# Fitting a helical minibinder to UPF0122 protein E6H03_09920

The site posed a problem of mixed chemistry: a largely helical surface of leucines, valines and alanines, interspersed with arginines. A binder had to cover the nonpolar side chains while accommodating the positive charges beside them. The target was UPF0122 protein E6H03_09920 from Terrabacteria group bacterium ANGP1, possibly a single domain of it, and the binder was a 64-residue minibinder with two helices.

Target sequence: MLRAMPLQRTFSRRLPRALDGRMAVVRLFDAYAALLTERQRVMVRMYYHDDLSLGEIASRFDVTRQAVFDSLRRSVNELWSIEDRLGLLAARDRQTRVREALVARLADVEERLAGLAARRGADLGGLRSALRALRDVL

Starting binder sequence: MDPKSRRLERIIAALIQAYADLGDDEDDRPLAALLYDLIQVLAEYNPAYQVFDRLERRLRGRGS

Modelled complex:
């Protein structure tokens, strides 16, 4: 029998060794579940959220274990394809990084402003008000 | 436009004005630098490219 490394590599990238990839599939599912069929949503949730085995899922759907495996593989591939086209998770991650940078820069300005003597307090009141307003919306 | 976005635009305008009001005073230079950095990051948080373009125009002056 020829070595099955290309097949096994493809297989292992798409299914259950995904303890490392489980968070990624859960994130994709949370973002895109509405774009899946009801059957896909239930089956993906059972496997990745509820930790049911392929056999347990197969019993619930009255199908073979192989059919569950194939359906999960297609569903996960579809979730990745959707992210490749829409990039909503990437955009959300970028927004999170920008927000974190914003909080840090706000703290830097606040610290410098607090270090200025009270003699500048009234002179910089507009700046203080704007910084407080910014902190309130973050 | 939602209320948070409108409030954020007003905050950005106030910060830009505060930066402009500091001018070239040597004693304010460290604060001005930090404030400029804050405004740049804030422009990314509200990603309309026109916010960034308005910041550039106001800071550079177009009257010459």
């Amino acid at each position: 029998m020829l070595r099955a490394m290309p097949l096994q590599r493809t297989f292992s990238r798409r299914l259950p060794r995904a303890l490392d990839g489980r968070m990624a599939v859960v994130r994709l599912f949370d973002a895109y579940a509405a774009l899946l069929t009801e059957r896909q949503r239930v089956m993906v949730r059972m496997y990745y959220h509820d930790d049911l085995s392929l056999g347990e899922i197969a019993s619930r759907f009255d199908v073979t274990r192989q059919a569950v495996f194939d359906s999960l593989r297609r569903s996960v591939n579809e979730l990745w394809s959707i992210e490749d086209r829409l990039g909503l998770l990437a955009a959300r991650d970028r927004q999170t990084r920008v927000r974190e940078a914003l909080v840090a820069r706000l703290a830097d300005v606040e610290e410098r402003l607090a270090g200025l003597a009270a003699r500048r307090g009234a002179d910089l009141g507009g700046l203080r008000s704007a910084l407080r307003a910014l902190r309130d919306v973050l | 436009m939602d209320p948070k976005s409108r409030r954020l635009e007003r905050i950005i305008a106030a910060l830009i004005q505060a930066y402009a009001d500091l001018g070239d005073d040597e004693d304010d230079r460290p604060l001005a630098a930090l404030l400029y950095d804050l405004i740049q990051v804030l422009a990314e948080y509200n990603p309309a490219y026109q916010v960034f373009d308005r910041l550039e125009r106001r800071l550079r002056g177009r009257g010459s």

All structures and binding outcomes here were computed, and none was measured experimentally.

At the start, binder helix 1 lay along the target from L127 to V137, while helix 2 ran past target R112, L102 and V98. A script chose each round's substitutions and applied them to the incumbent, the best design so far.

## 1. A18→S and V51→E

With A18→S and V51→E, the binder was predicted to bind more tightly. In helix 1, serine kept alanine's contact with target L127. In helix 2, E51 grazed target A91, where valine had made no lasting contact. Binder Y45 gained target L138, while binder I11 lost target V137. Neither substitution could be credited alone, and both entered the new incumbent.

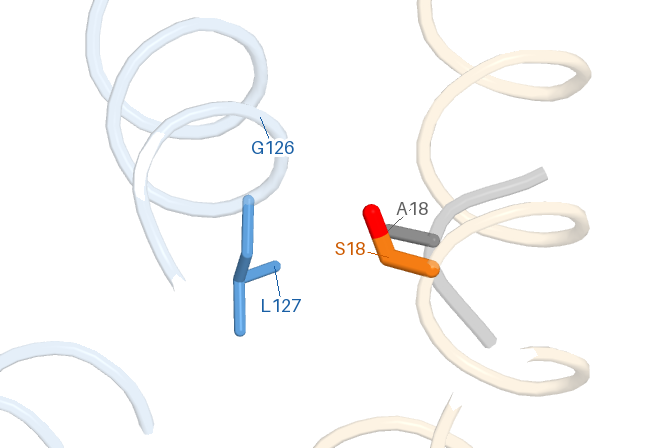
A18→S beside target G126 and L127, with the old side chain gray, the new one orange and target residues blue. The close-ups each come from a single predicted structure, whose polar contacts are dashed; only those that persist from model to model count as bonds in the text.

## 2. E26→G and F52→H

Predicted binding under E26→G and F52→H was preserved. Binder position 26 stayed clear of the target. F52, in helix 2, had rested against target L88, A91, R92 and Q95; histidine lost L88 but added a hydrogen bond to Q95. The polar gain may have offset the nonpolar loss. The incumbent stood.

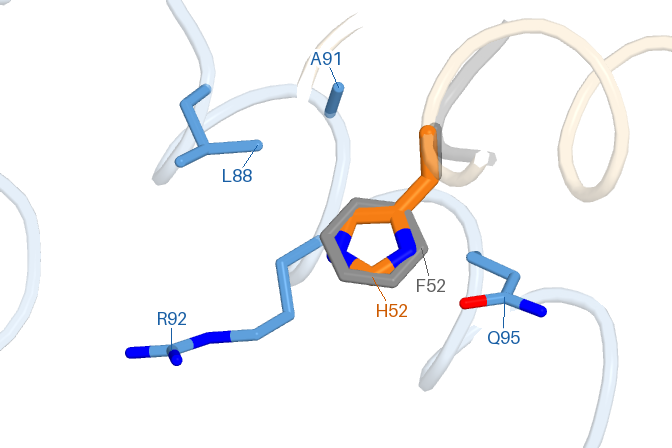
F52→H with target L88, A91, R92 and Q95.

## 3. S18→W and Q40→R

The binder carrying S18→W and Q40→R underperformed the incumbent in predicted binding. Tryptophan extended serine's contact with target L127 to L124 and G126, but binder L15 lost target A130 and binder L31 lost target L127. In helix 2, R40 put a positive charge near target R105, where glutamine had made no contact. Crowding or repulsion may have outweighed new salt bridges from binder D25 and D37 to target R120 and R105, respectively. The pair was dropped.

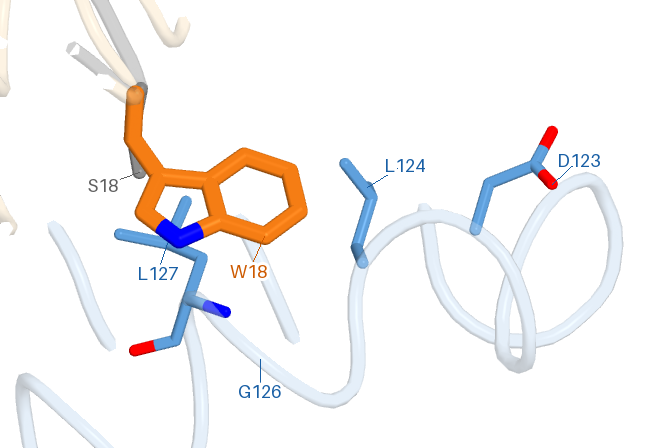
S18→W with target D123, L124, G126 and L127.

## 4. E44→R and E51→I

With E44→R and E51→I, the binder was expected to bind less tightly. Both helix 2 positions let go of the target, 44 of V98 and 51 of A91, and binder F52 lost target A91 and Q95. Removing acids and adding a base plausibly suited this arginine-rich stretch poorly, though the substitutions were not separated. Neither was kept.

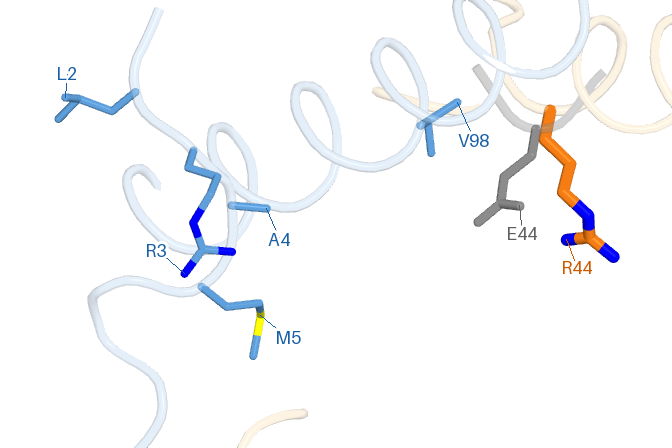
E44→R with target V98 and the nearby L2, R3, A4 and M5.

## 5. R62→E

Modelled binding under R62→E was unchanged. Neither side chain, near the binder's C terminus, made a lasting target contact, which probably explained why reversing the charge mattered so little. The incumbent retained R62.

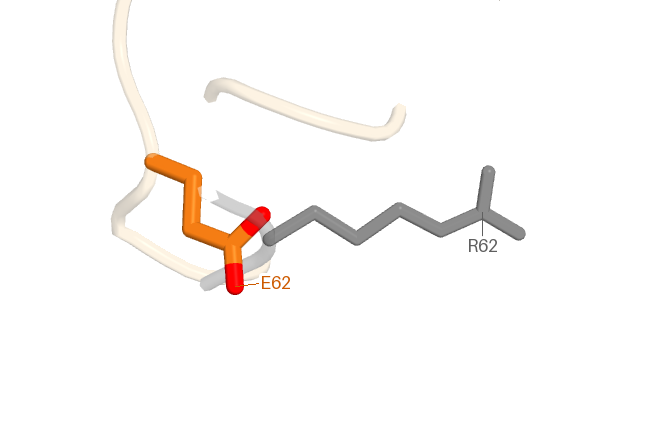
R62→E, with the old binder laid onto the new pose and no target residue close enough to draw.

## 6. L15→F

The L15→F binder fell short of the incumbent in predicted binding. Leucine in helix 1 had met target A130, and the ring reached L127, L131 and L134 as well. Binder L38, however, lost target L134, suggesting that the larger side chain intruded on packing supplied by helix 2. Leucine stayed.

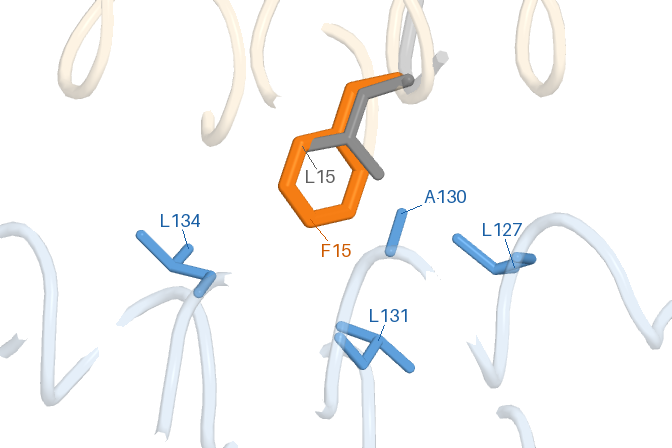
L15→F among target L127, A130, L131 and L134.

## 7. L35→F and Q40→V

With L35→F and Q40→V, predicted binding was far weaker. F35 in helix 2 touched target L127 as leucine had, but binder L31 lost its hold there. Position 40 remained off the target. The ring may have crowded its neighbour, or valine, a poor helix former, may have unsettled the helix; the contacts alone did not explain so large a drop. Both were discarded.

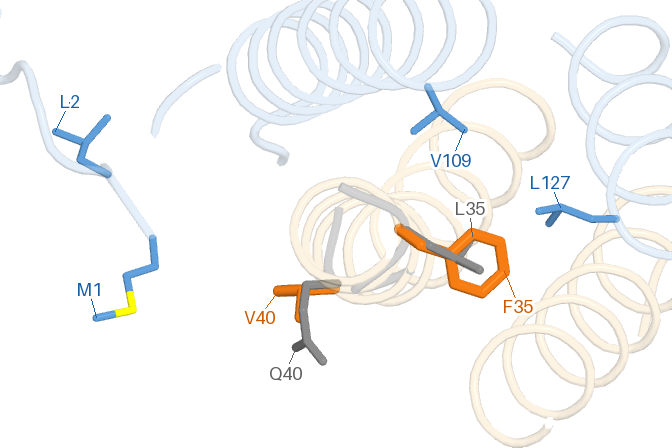
L35→F and Q40→V with target M1, L2, V109 and L127.

## 8. D27→E

Computed binding under D27→E held steady. Early in binder helix 2, both acids only brushed target R112, so the longer side chain kept the charge without finding a firmer partner. Binder V41 gained target R105 to no evident benefit, and the incumbent stood.

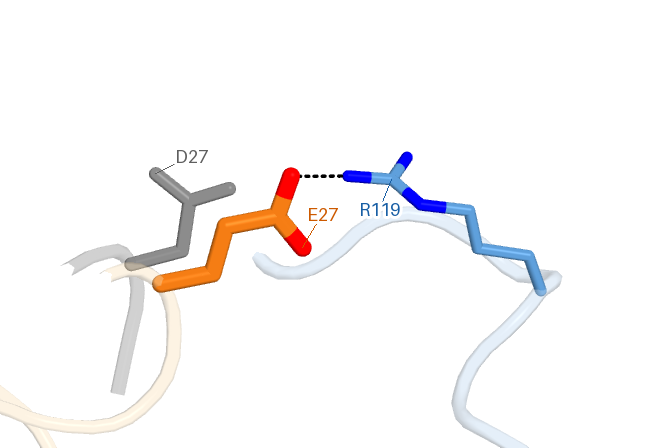
D27→E near target R119.

## 9. K4→F and L34→S

The binder carrying K4→F and L34→S matched the incumbent in predicted binding. Phenylalanine in helix 1 took over lysine's contact with target V137. In helix 2, serine gave up leucine's contacts with target D108 and R112 and met V109 instead. Binder L31 gained target L113, while binder Y45 lost target L138. Either both positions were tolerant or their effects cancelled. Neither change was carried forward.

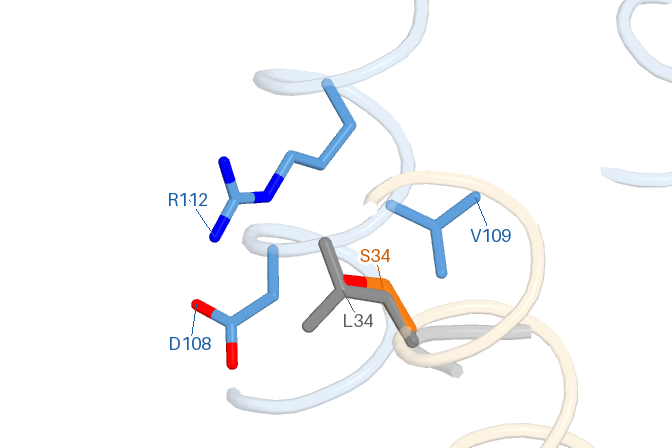
L34→S with target D108, V109 and R112.

## 10. L34→F and Q40→H

With L34→F and Q40→H, the modelled binder held the target less tightly. F34 kept leucine's contacts with target D108 and R112 and added V109, while binder position 40 again made none. A rigid ring may have fitted poorly beside those charged residues, but the histidine could not be excluded as the cause. The pair was dropped.

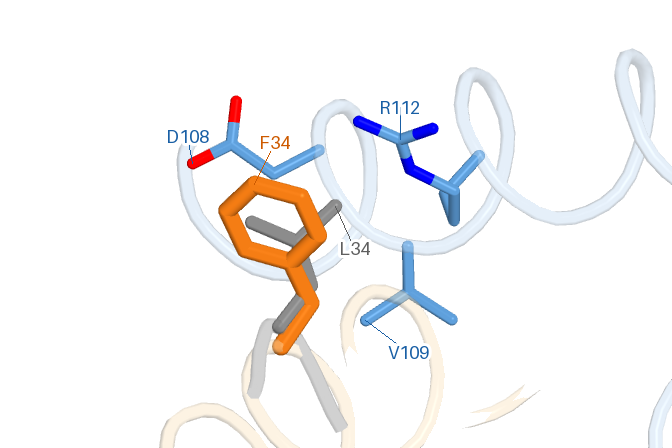
L34→F with target D108, V109 and R112.

## 11. I11→F

Predicted binding under I11→F was severely impaired. Isoleucine in helix 1 had sat against target A133 and L134, whereas the ring lay against A130, L131 and L134. Binder L15 lost target A130, binder S18 lost target L127, and binder K4 traded its packing against target V137 for a hydrogen bond to that residue's backbone. The added bulk seemed to have shifted helix 1 out of its seat. Isoleucine was retained.

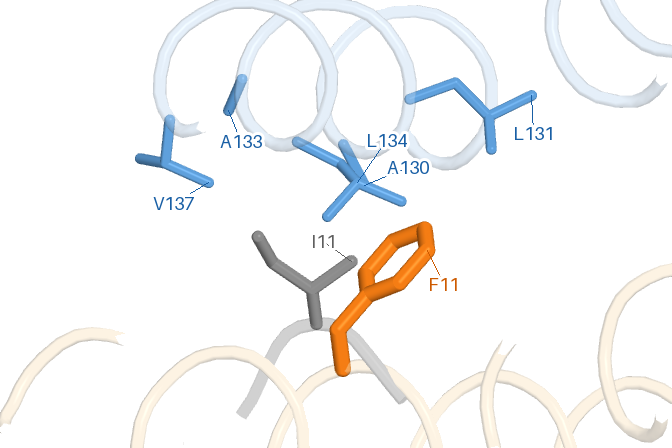
I11→F among target A130, L131, A133, L134 and V137.

## 12. P47→A

The P47→A binder outperformed the incumbent in predicted binding. Proline in helix 2 had made no lasting target contact, and alanine only skimmed target R94. However, binder A48 gained target Q95, and binder L31 gained target L113. Replacing proline restored a backbone NH and removed a rigid ring, which may have let the helix settle against the target. This design became the incumbent.

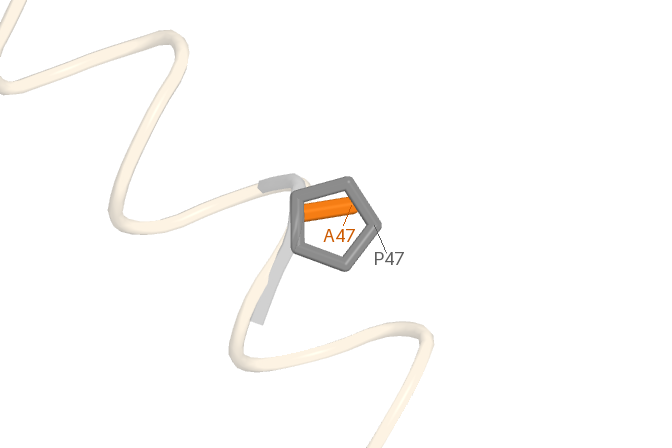
P47→A, with no target residue close enough to draw.

## 13. L55→I

With L55→I, the binder was predicted to bind just as tightly. Late in helix 2, both isomers rested against target L88, suggesting that this nonpolar contact was indifferent to where the side chain branched. The incumbent kept leucine.

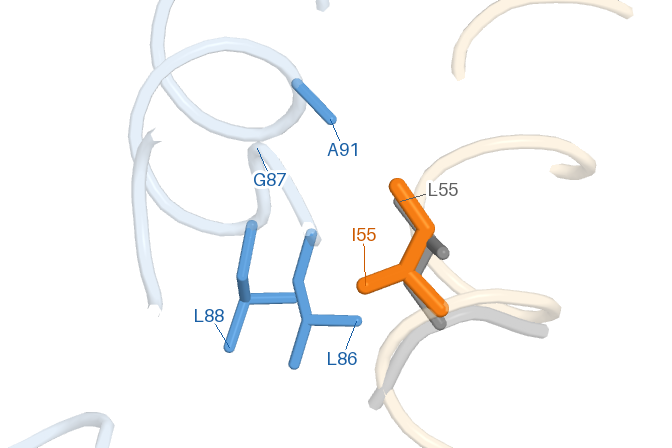
L55→I with target L86, G87, L88 and A91.

## 14. P30→R and Q40→P

Expected binding under P30→R and Q40→P was preserved. R30 in helix 2 kept proline's contact with target R112 but brought like charges together. Binder D27 gained target L116 and a salt bridge to target R119, perhaps compensating, while binder L38 lost target L134. P40 stayed off the target and showed no net cost in this pairing, despite proline's tendency to bend helices. Neither was adopted.

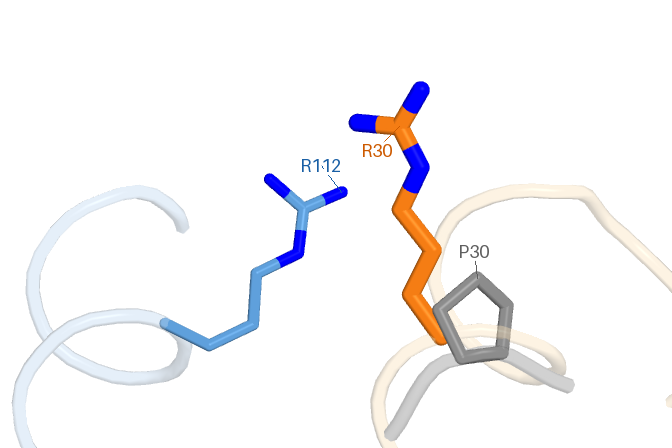
P30→R beside target R112.

## 15. L15→A

The L15→A binder trailed the incumbent in predicted binding. Alanine touched target L127 instead of A130. Binder I11 moved from target A133 to A130, binder K4 lost target V137, and binder S18 lost target L127. Helix 1 appeared to have shifted around the vacated space. Together with round 6, this suggested that position 15 needed a side chain of about leucine's size, and leucine stayed.

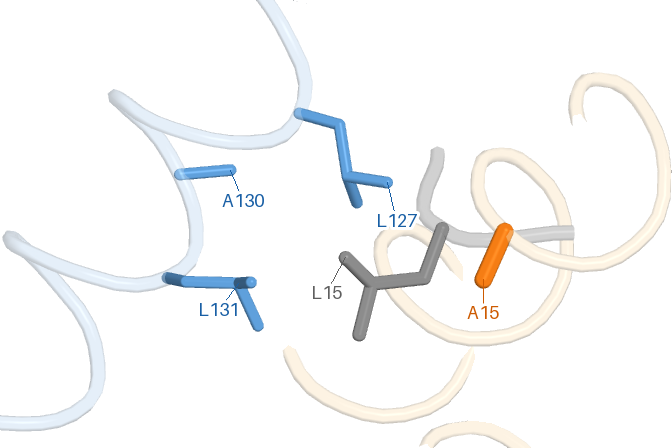
L15→A with target L127, A130 and L131.

## 16. P30→R

With P30→R alone, predicted binding was about as tight as before. Arginine again kept proline's contact with target R112 while placing a like charge beside it. Binder D27 gained target L116 and formed a salt bridge with R112 itself, possibly easing the repulsion. The incumbent stood.

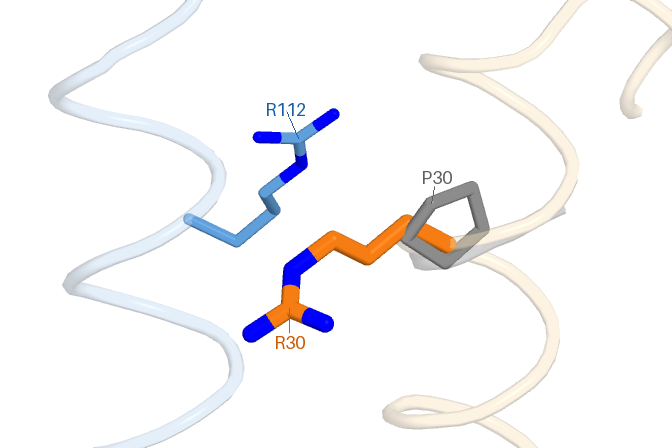
P30→R next to target R112.

## The resulting design

The best design was the incumbent from round 12, carrying A18→S, P47→A and V51→E. It was predicted to bind more tightly than the starting binder, with a confidently modelled interface.

Final binder sequence: MDPKSRRLERIIAALIQSYADLGDDEDDRPLAALLYDLIQVLAEYNAAYQEFDRLERRLRGRGS

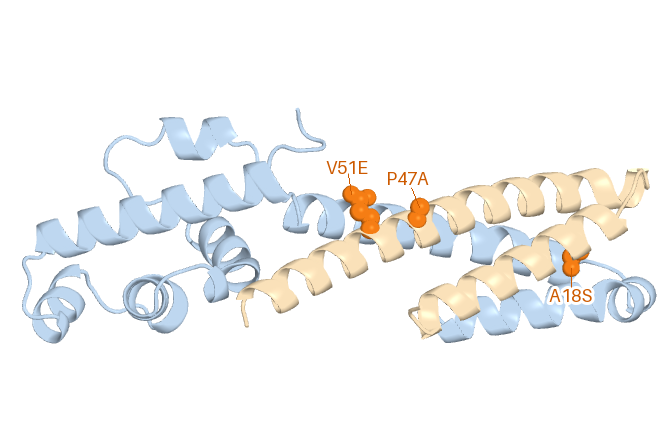
The whole final complex, with the target pale blue, the binder pale orange and side chains that differ from the start as orange spheres.

## What the predictions favor

The predictions favored medium-sized aliphatic side chains at the heart of the interface: binder I11 against target A133 and L134, L15 against A130, and L31 and L35 against L127. Binder L38, V41, L42 and Y45 continued the nonpolar surface from target V98 to V109, and binder D28 paired with target R120. These five, like L31, were never substituted, so their roles rested on contacts alone.

Around that core, the favored design had a small residue at binder position 18, alanine in place of proline at 47, and glutamates at 44 and 51, although only the alanine was tested alone. Position 55 accepted either leucine or isoleucine against target L88, and the substitutions tried at 27, 30 and 62 made little difference.

The clearest things to avoid were phenylalanine at binder position 11 or 15 and alanine at 15. Aromatic rings at 18, 34 and 35, arginine at 40 or 44, and isoleucine at 51 were also suspect, though each came with a second substitution. Overall, the predictions favored side chains sized to leave their neighbours' packing intact over larger ones that reached more of the target.